# Reshaping a nanobody against a DUF2249 protein

The target, a DUF2249 domain-containing protein from Ignavibacteriota: MTFTAPEWVKENKTAFEYDAQLDLMKGIHPLNFVLSKMEELQSDEIFVLKTGFVPQPLIDKMNELGYQTFTEVVSTSLFHTYIKK

The starting nanobody: EVQLVESGGGLVQPGGSLRLSCAASGRTFRATFMGWYRQAPGKGRELVAGIIVGQNATGYADSVKGRFTISRDNAKNTLYLQMNSLRPEDTAVYYCAFPVQIGGGLFAPSKEYWGQGTLVTVSS

The site spans the target's N-terminus, a strand running from Phe70 to Val73, nearby Phe79, and a largely hydrophobic patch around Leu31, Pro57 and Leu58. Numbering is sequential along each chain, not an antibody scheme.

Nothing here is measured: every structure and outcome is a computer prediction. Each round modifies the best design so far, called the reference.

## Round 1: p.Phe33Met/p.Leu106Gly

Predicted binding after these replacements is weaker. Originally, binder Phe33 rests against target Val73 and Phe79, and binder Leu106 against the hydrophobic patch. The variant finds no reliable pose, plausibly because both spots lose hydrophobic bulk.

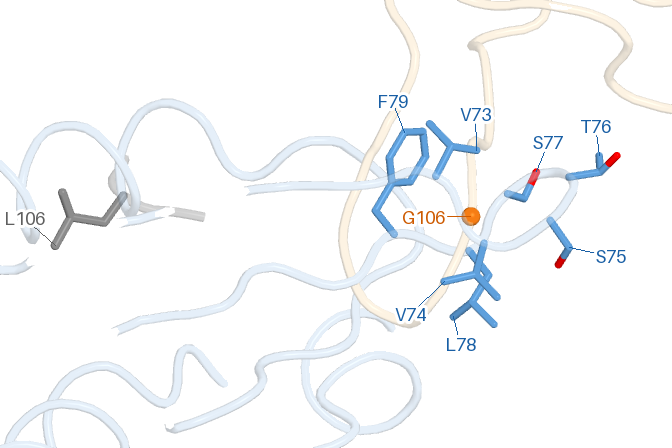
p.Leu106Gly, overlaid on the earlier pose, with target Val73 through Phe79 (old side chain gray, new orange, target blue). Each close-up shows one of several predicted models, with close polar atoms joined by dashes; the text goes by what most predictions agree on, which may be fewer bonds.

## Round 2: p.Ala57Ser

This replacement produces much tighter predicted binding and becomes the reference. The CDR2 alanine grazes target Phe3, and serine also brushes Thr71. A small polar group may suit this edge, though such light contacts hardly explain the size of the gain.

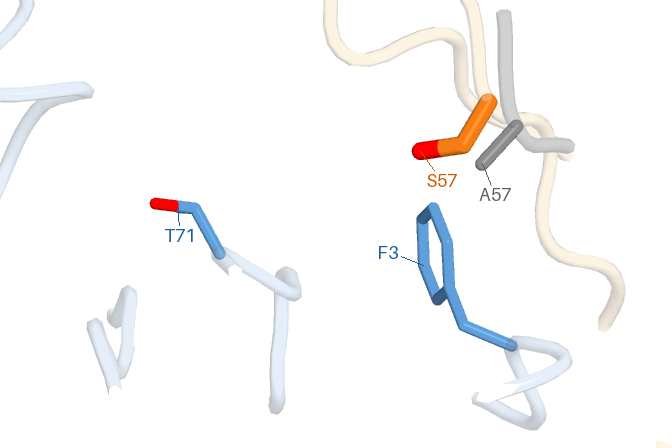
p.Ala57Ser beside target Phe3 and Thr71.

## Round 3: p.Gly50Asp

Think of this as a large downgrade to predicted binding. Binder Gly50 lies just against target Met1 and Phe3, and with aspartate no dependable pose emerges. There is probably little room here, particularly for a charge.

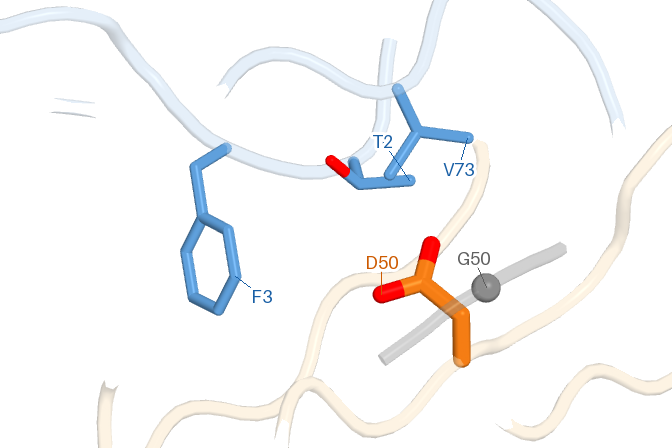
p.Gly50Asp near target Thr2, Phe3 and Val73.

## Round 4: p.Met34Lys/p.Glu112Ile

Modelled binding after this pair is weaker. Binder position 34 makes no lasting target contact either way, and 112 still only skims target Ser77. Binder Thr32 even gains a hydrogen bond to the backbone of target Val54, so the contacts leave the loss unexplained.

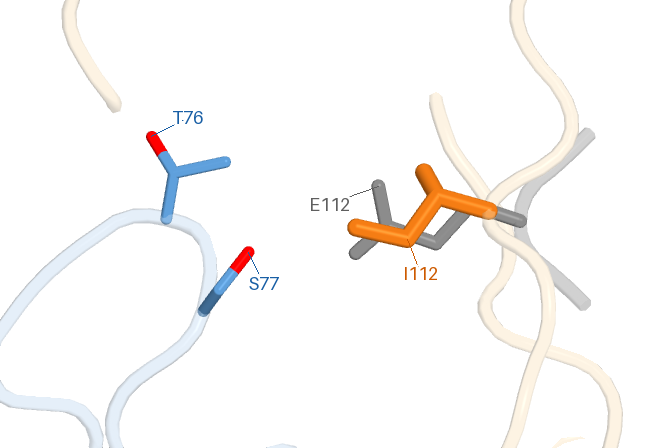
p.Glu112Ile near target Thr76 and Ser77.

## Round 5: p.Phe33Tyr

Compared with the reference, this produces looser predicted binding. Both CDR1 rings lie against target Val73 and Phe79. The added hydroxyl may be costly to bury among these nonpolar neighbors.

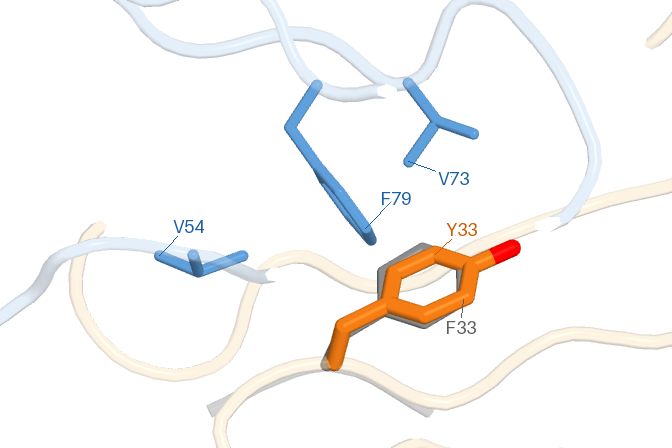
p.Phe33Tyr with target Val54, Val73 and Phe79.

## Round 6: p.Gly54Asn/p.Leu106Tyr

Consider this pair an upgrade to predicted binding, and the new reference. Binder Asn54 nestles against target Gln56 and hydrogen-bonds to it, where glycine only grazed it. In CDR3, Tyr106 keeps leucine's contacts with target Leu31 and Pro57 and extends to Leu58 and Lys61. Either change could be responsible.

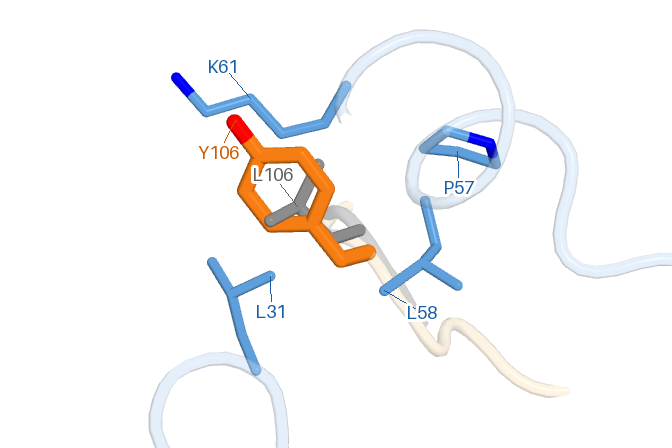
p.Leu106Tyr with target Leu31, Pro57, Leu58 and Lys61.

## Round 7: p.Ser57Phe/p.Ser110Leu

Predicted binding after these replacements is much weaker. Binder Ser57 lightly touches target Phe3 and Thr71, and binder Ser110 skims target Phe53. With both enlarged, no credible pose appears, suggesting crowding at one or both.

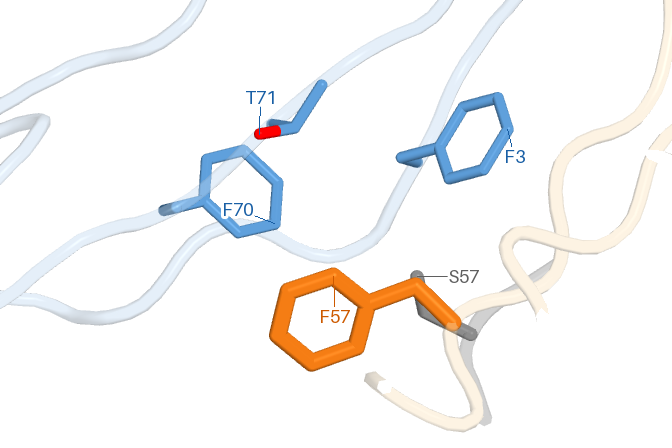
p.Ser57Phe near target Phe3, Phe70 and Thr71.

## Round 8: p.Asn56Gly/p.Pro99Asp

This pair produces much tighter modelled binding and becomes the reference. Binder position 56 stays clear of the target, while Asp99 brushes target Phe79, which proline did not. Binder Tyr106 gains a backbone-to-backbone hydrogen bond with target Leu58. Adding glycine and removing proline both free the backbone, perhaps letting the loops settle better.

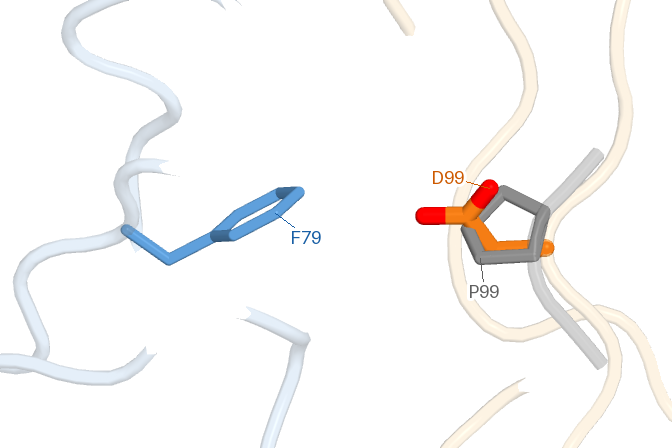
p.Pro99Asp beside target Phe79.

## Round 9: p.Phe33Tyr/p.Ser57Leu

Count this as a large downgrade to predicted binding. Binder Tyr33 retains target Val73 and Phe79, and binder Leu57 reaches beyond target Phe3 to Phe70. But the pose shifts, and the binder's Thr32, Ile52 and Gln55 lose contact with target Val54, Glu72 and Phe70, respectively. Tyr33 alone cost less in an earlier design, so leucine's bulk probably adds to the damage.

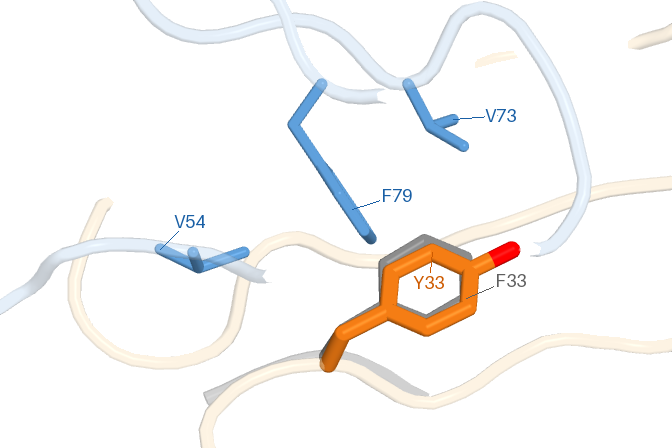
p.Phe33Tyr with target Val54, Val73 and Phe79.

## Round 10: p.Gly50Phe/p.Gln55Thr

Expected binding after this pair is much weaker, with no reliable pose. Binder Gln55 normally lies along target Phe70 and Thr71, hydrogen-bonding to the latter's backbone. Threonine may be too short for that, and a ring at binder position 50 may crowd target Met1 and Phe3.

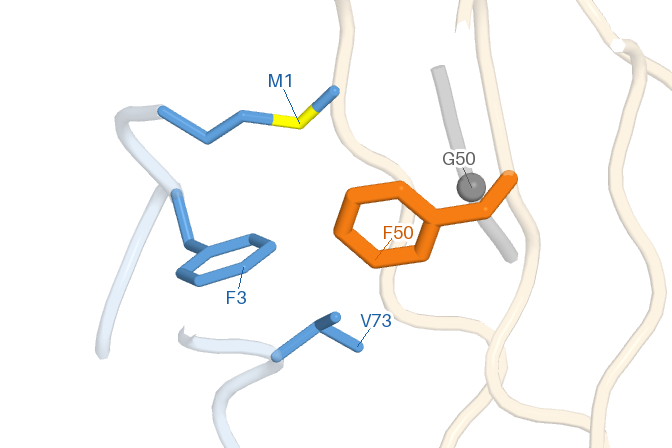
p.Gly50Phe near target Met1, Phe3 and Val73.

## Round 11: p.Asn54Thr/p.Phe107Glu

Relative to the reference, these produce looser predicted binding. Binder Thr54 stays against target Gln56 and hydrogen-bonds to it. Binder Phe107 sits among target Leu24, Pro30, Leu31, Leu49 and Leu58, whereas glutamate trades these for contact and a hydrogen bond with His29. Binder Tyr106 also loses its backbone bond. Vacating the hydrophobic pocket is the likelier cause.

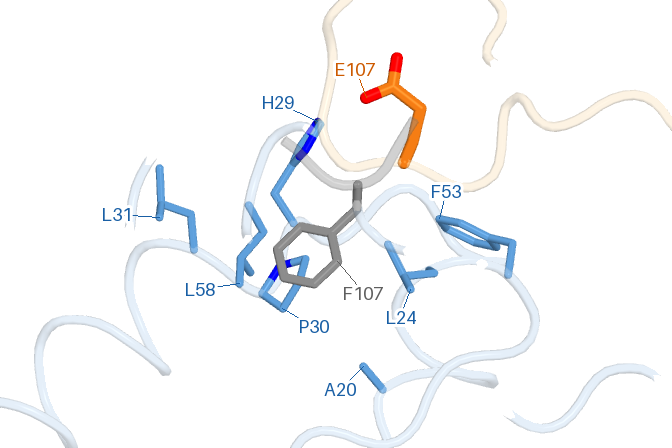
p.Phe107Glu with target Leu24, His29, Pro30, Leu31 and Leu58.

## Round 12: p.Thr58Lys/p.Glu112Asp

Think of this pair as roughly neutral for predicted binding; the reference stays. Binder Lys58 skims target Thr2, Phe3 and Thr4, as threonine does, while binder Asp112 loses a faint contact with target Ser77. A new salt bridge between binder Arg30 and target Asp60 brings no net benefit.

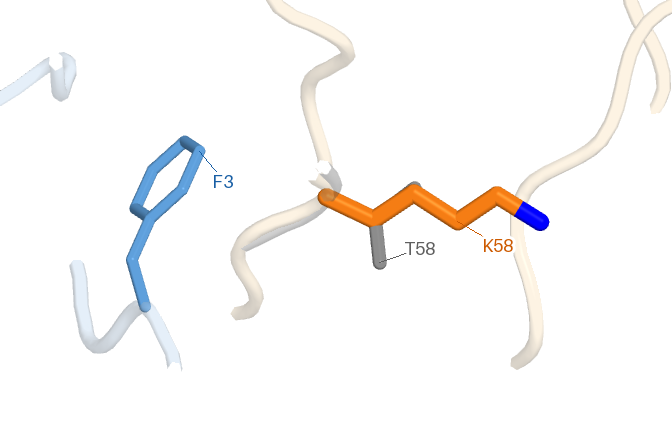
p.Thr58Lys beside target Phe3.

## Round 13: p.Gly59Ile/p.Pro109Ile

Computed binding after these replacements is much weaker. Binder Gly59 lies close to target Met1, Thr2 and Phe3, but isoleucine meets Val73 instead. Binder position 109 stops grazing target Phe53. Despite new contacts elsewhere, binder Leu47 loses target Met1 and Val73, and binder Ile52 loses target Phe3. The side chain at 59 may pry the N-terminus away.

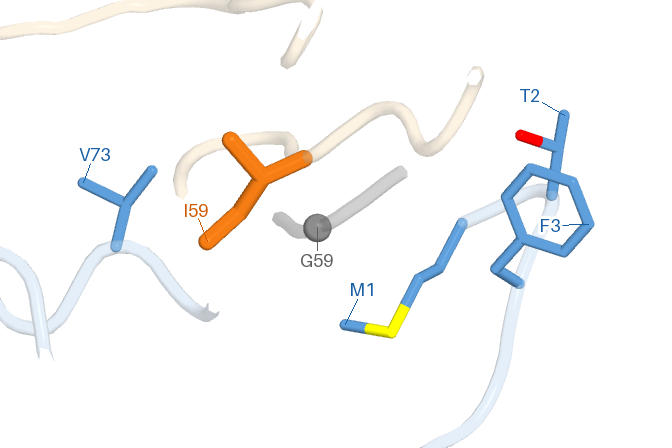
p.Gly59Ile with target Met1, Thr2, Phe3 and Val73.

## Round 14: p.Phe29Ser/p.Asn54Gly

This pair produces about equivalent predicted binding and is not kept. Binder position 29 has no stable target contact in either form. Gly54 merely brushes target Gln56, while binder Pro109 settles onto target Phe53. Asn54 thus looks dispensable, hinting that Tyr106 mattered more in round 6.

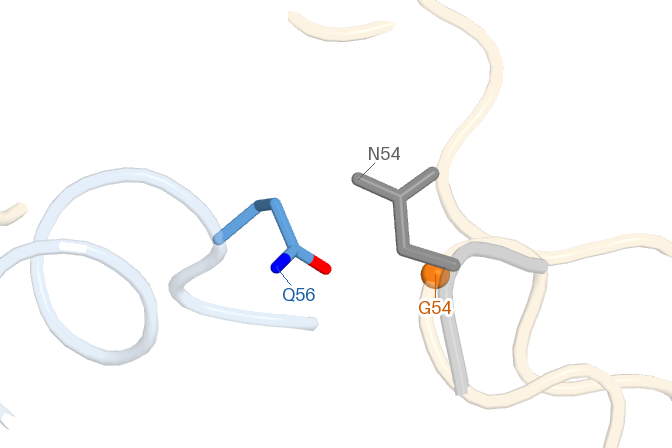
p.Asn54Gly beside target Gln56.

## Round 15: p.Gly50Leu/p.Gly59Val

Regard these as a large downgrade to modelled binding. Both binder glycines face target Met1 and Phe3, and with branched side chains there, no convincing pose remains. Hydrophobicity apparently cannot make up for lack of space.

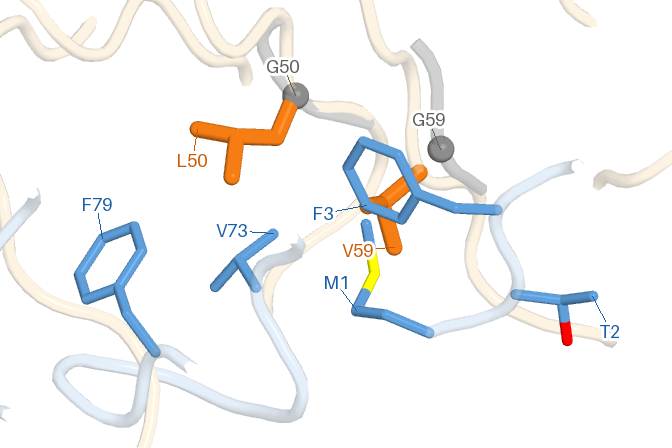
p.Gly50Leu/p.Gly59Val, overlaid on the earlier pose, near target Met1, Phe3 and Val73.

## Round 16: p.Gln55Phe/p.Gly59Trp

Predicted binding after this pair is much weaker, again without a trustworthy pose. Binder Phe55 cannot offer glutamine's side-chain hydrogen bond to target Thr71, and binder Trp59 probably crowds the target's N-terminus.

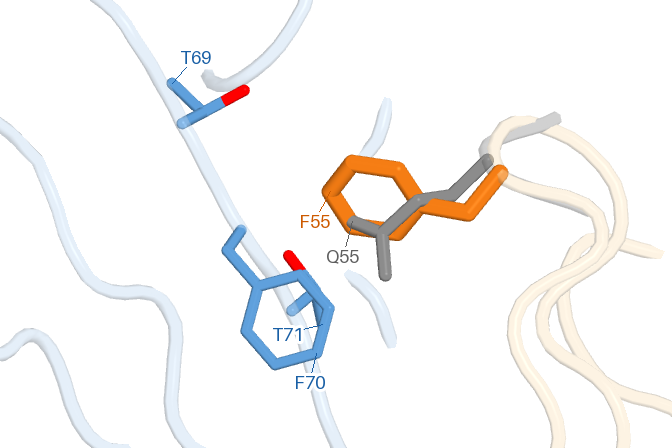
p.Gln55Phe, overlaid on the earlier pose, near target Thr69, Phe70 and Thr71.

## Round 17: p.Gly59Tyr/p.Ala108Ile

Against the reference, these produce looser predicted binding. Binder Tyr59 meets target Val73 instead of the N-terminus, and binder position 108 trades a light touch on target Pro57 for His29, still grazing Phe53. Binder Leu47 moves from target Met1 and Val73 to Thr76, and binder Ile52 loses target Phe3. As in round 13, bulk at 59 seems to displace the N-terminus.

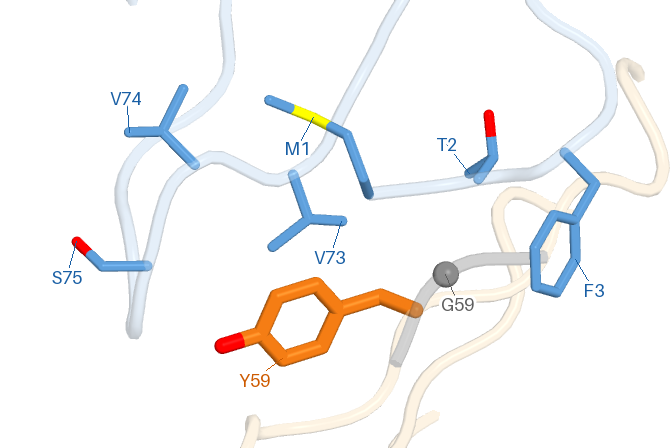
p.Gly59Tyr with target Met1, Thr2, Phe3 and Val73.

## Round 18: p.Thr58Ala/p.Asp99Tyr

Think of this pair as about neutral for predicted binding; it is not kept. Binder Ala58 still skims target Thr2 and Phe3. Where aspartate only brushed target Phe79, binder Tyr99 presses against Phe53 and Phe79 and hydrogen-bonds to Ser77. Binder Ser57 loses its hold on target Phe3, perhaps offsetting this. Position 99 evidently tolerates quite different side chains, so losing proline may be what mattered there in round 8.

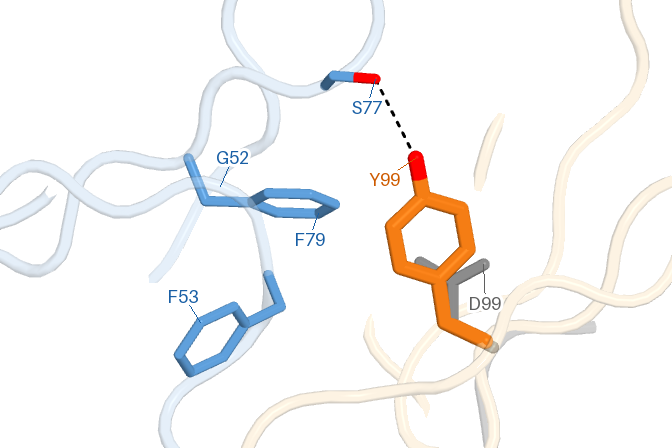
p.Asp99Tyr with target Phe53, Ser77 and Phe79.

## The final design

The best design is the round 8 reference, carrying p.Gly54Asn/p.Asn56Gly/p.Ala57Ser/p.Pro99Asp/p.Leu106Tyr. It is predicted to bind much more strongly than the starting nanobody.

Its sequence: EVQLVESGGGLVQPGGSLRLSCAASGRTFRATFMGWYRQAPGKGRELVAGIIVNQGSTGYADSVKGRFTISRDNAKNTLYLQMNSLRPEDTAVYYCAFDVQIGGGYFAPSKEYWGQGTLVTVSS

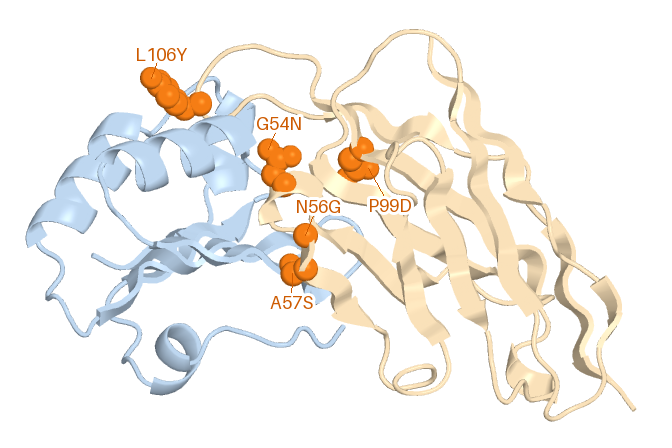
The final complex, target pale blue and binder pale orange, with changed side chains as orange spheres.

## What this target wants

The predictions favor large aromatics at binder positions 106 and 107: tyrosine across target Leu31, Pro57, Leu58 and Lys61, and phenylalanine in the neighboring hydrophobic pocket. Against target Val73 and Phe79, they prefer phenylalanine to tyrosine at binder position 33.

Along the target's strand and N-terminus, they favor a close fit. Binder Gln55 and Tyr60 hydrogen-bond to the backbone of target Thr71 and Thr2, respectively, while binder Leu47 and Ile52 supply nonpolar contact. Small residues appear to make this possible: glycine at binder positions 50 and 59, and serine at 57. Gly56 and a non-proline residue at 99 may help the loops settle, while 54 and 58 look permissive.

The models argue against bulk facing the target's N-terminus and against charge in the hydrophobic pocket, although most of that evidence comes from paired replacements.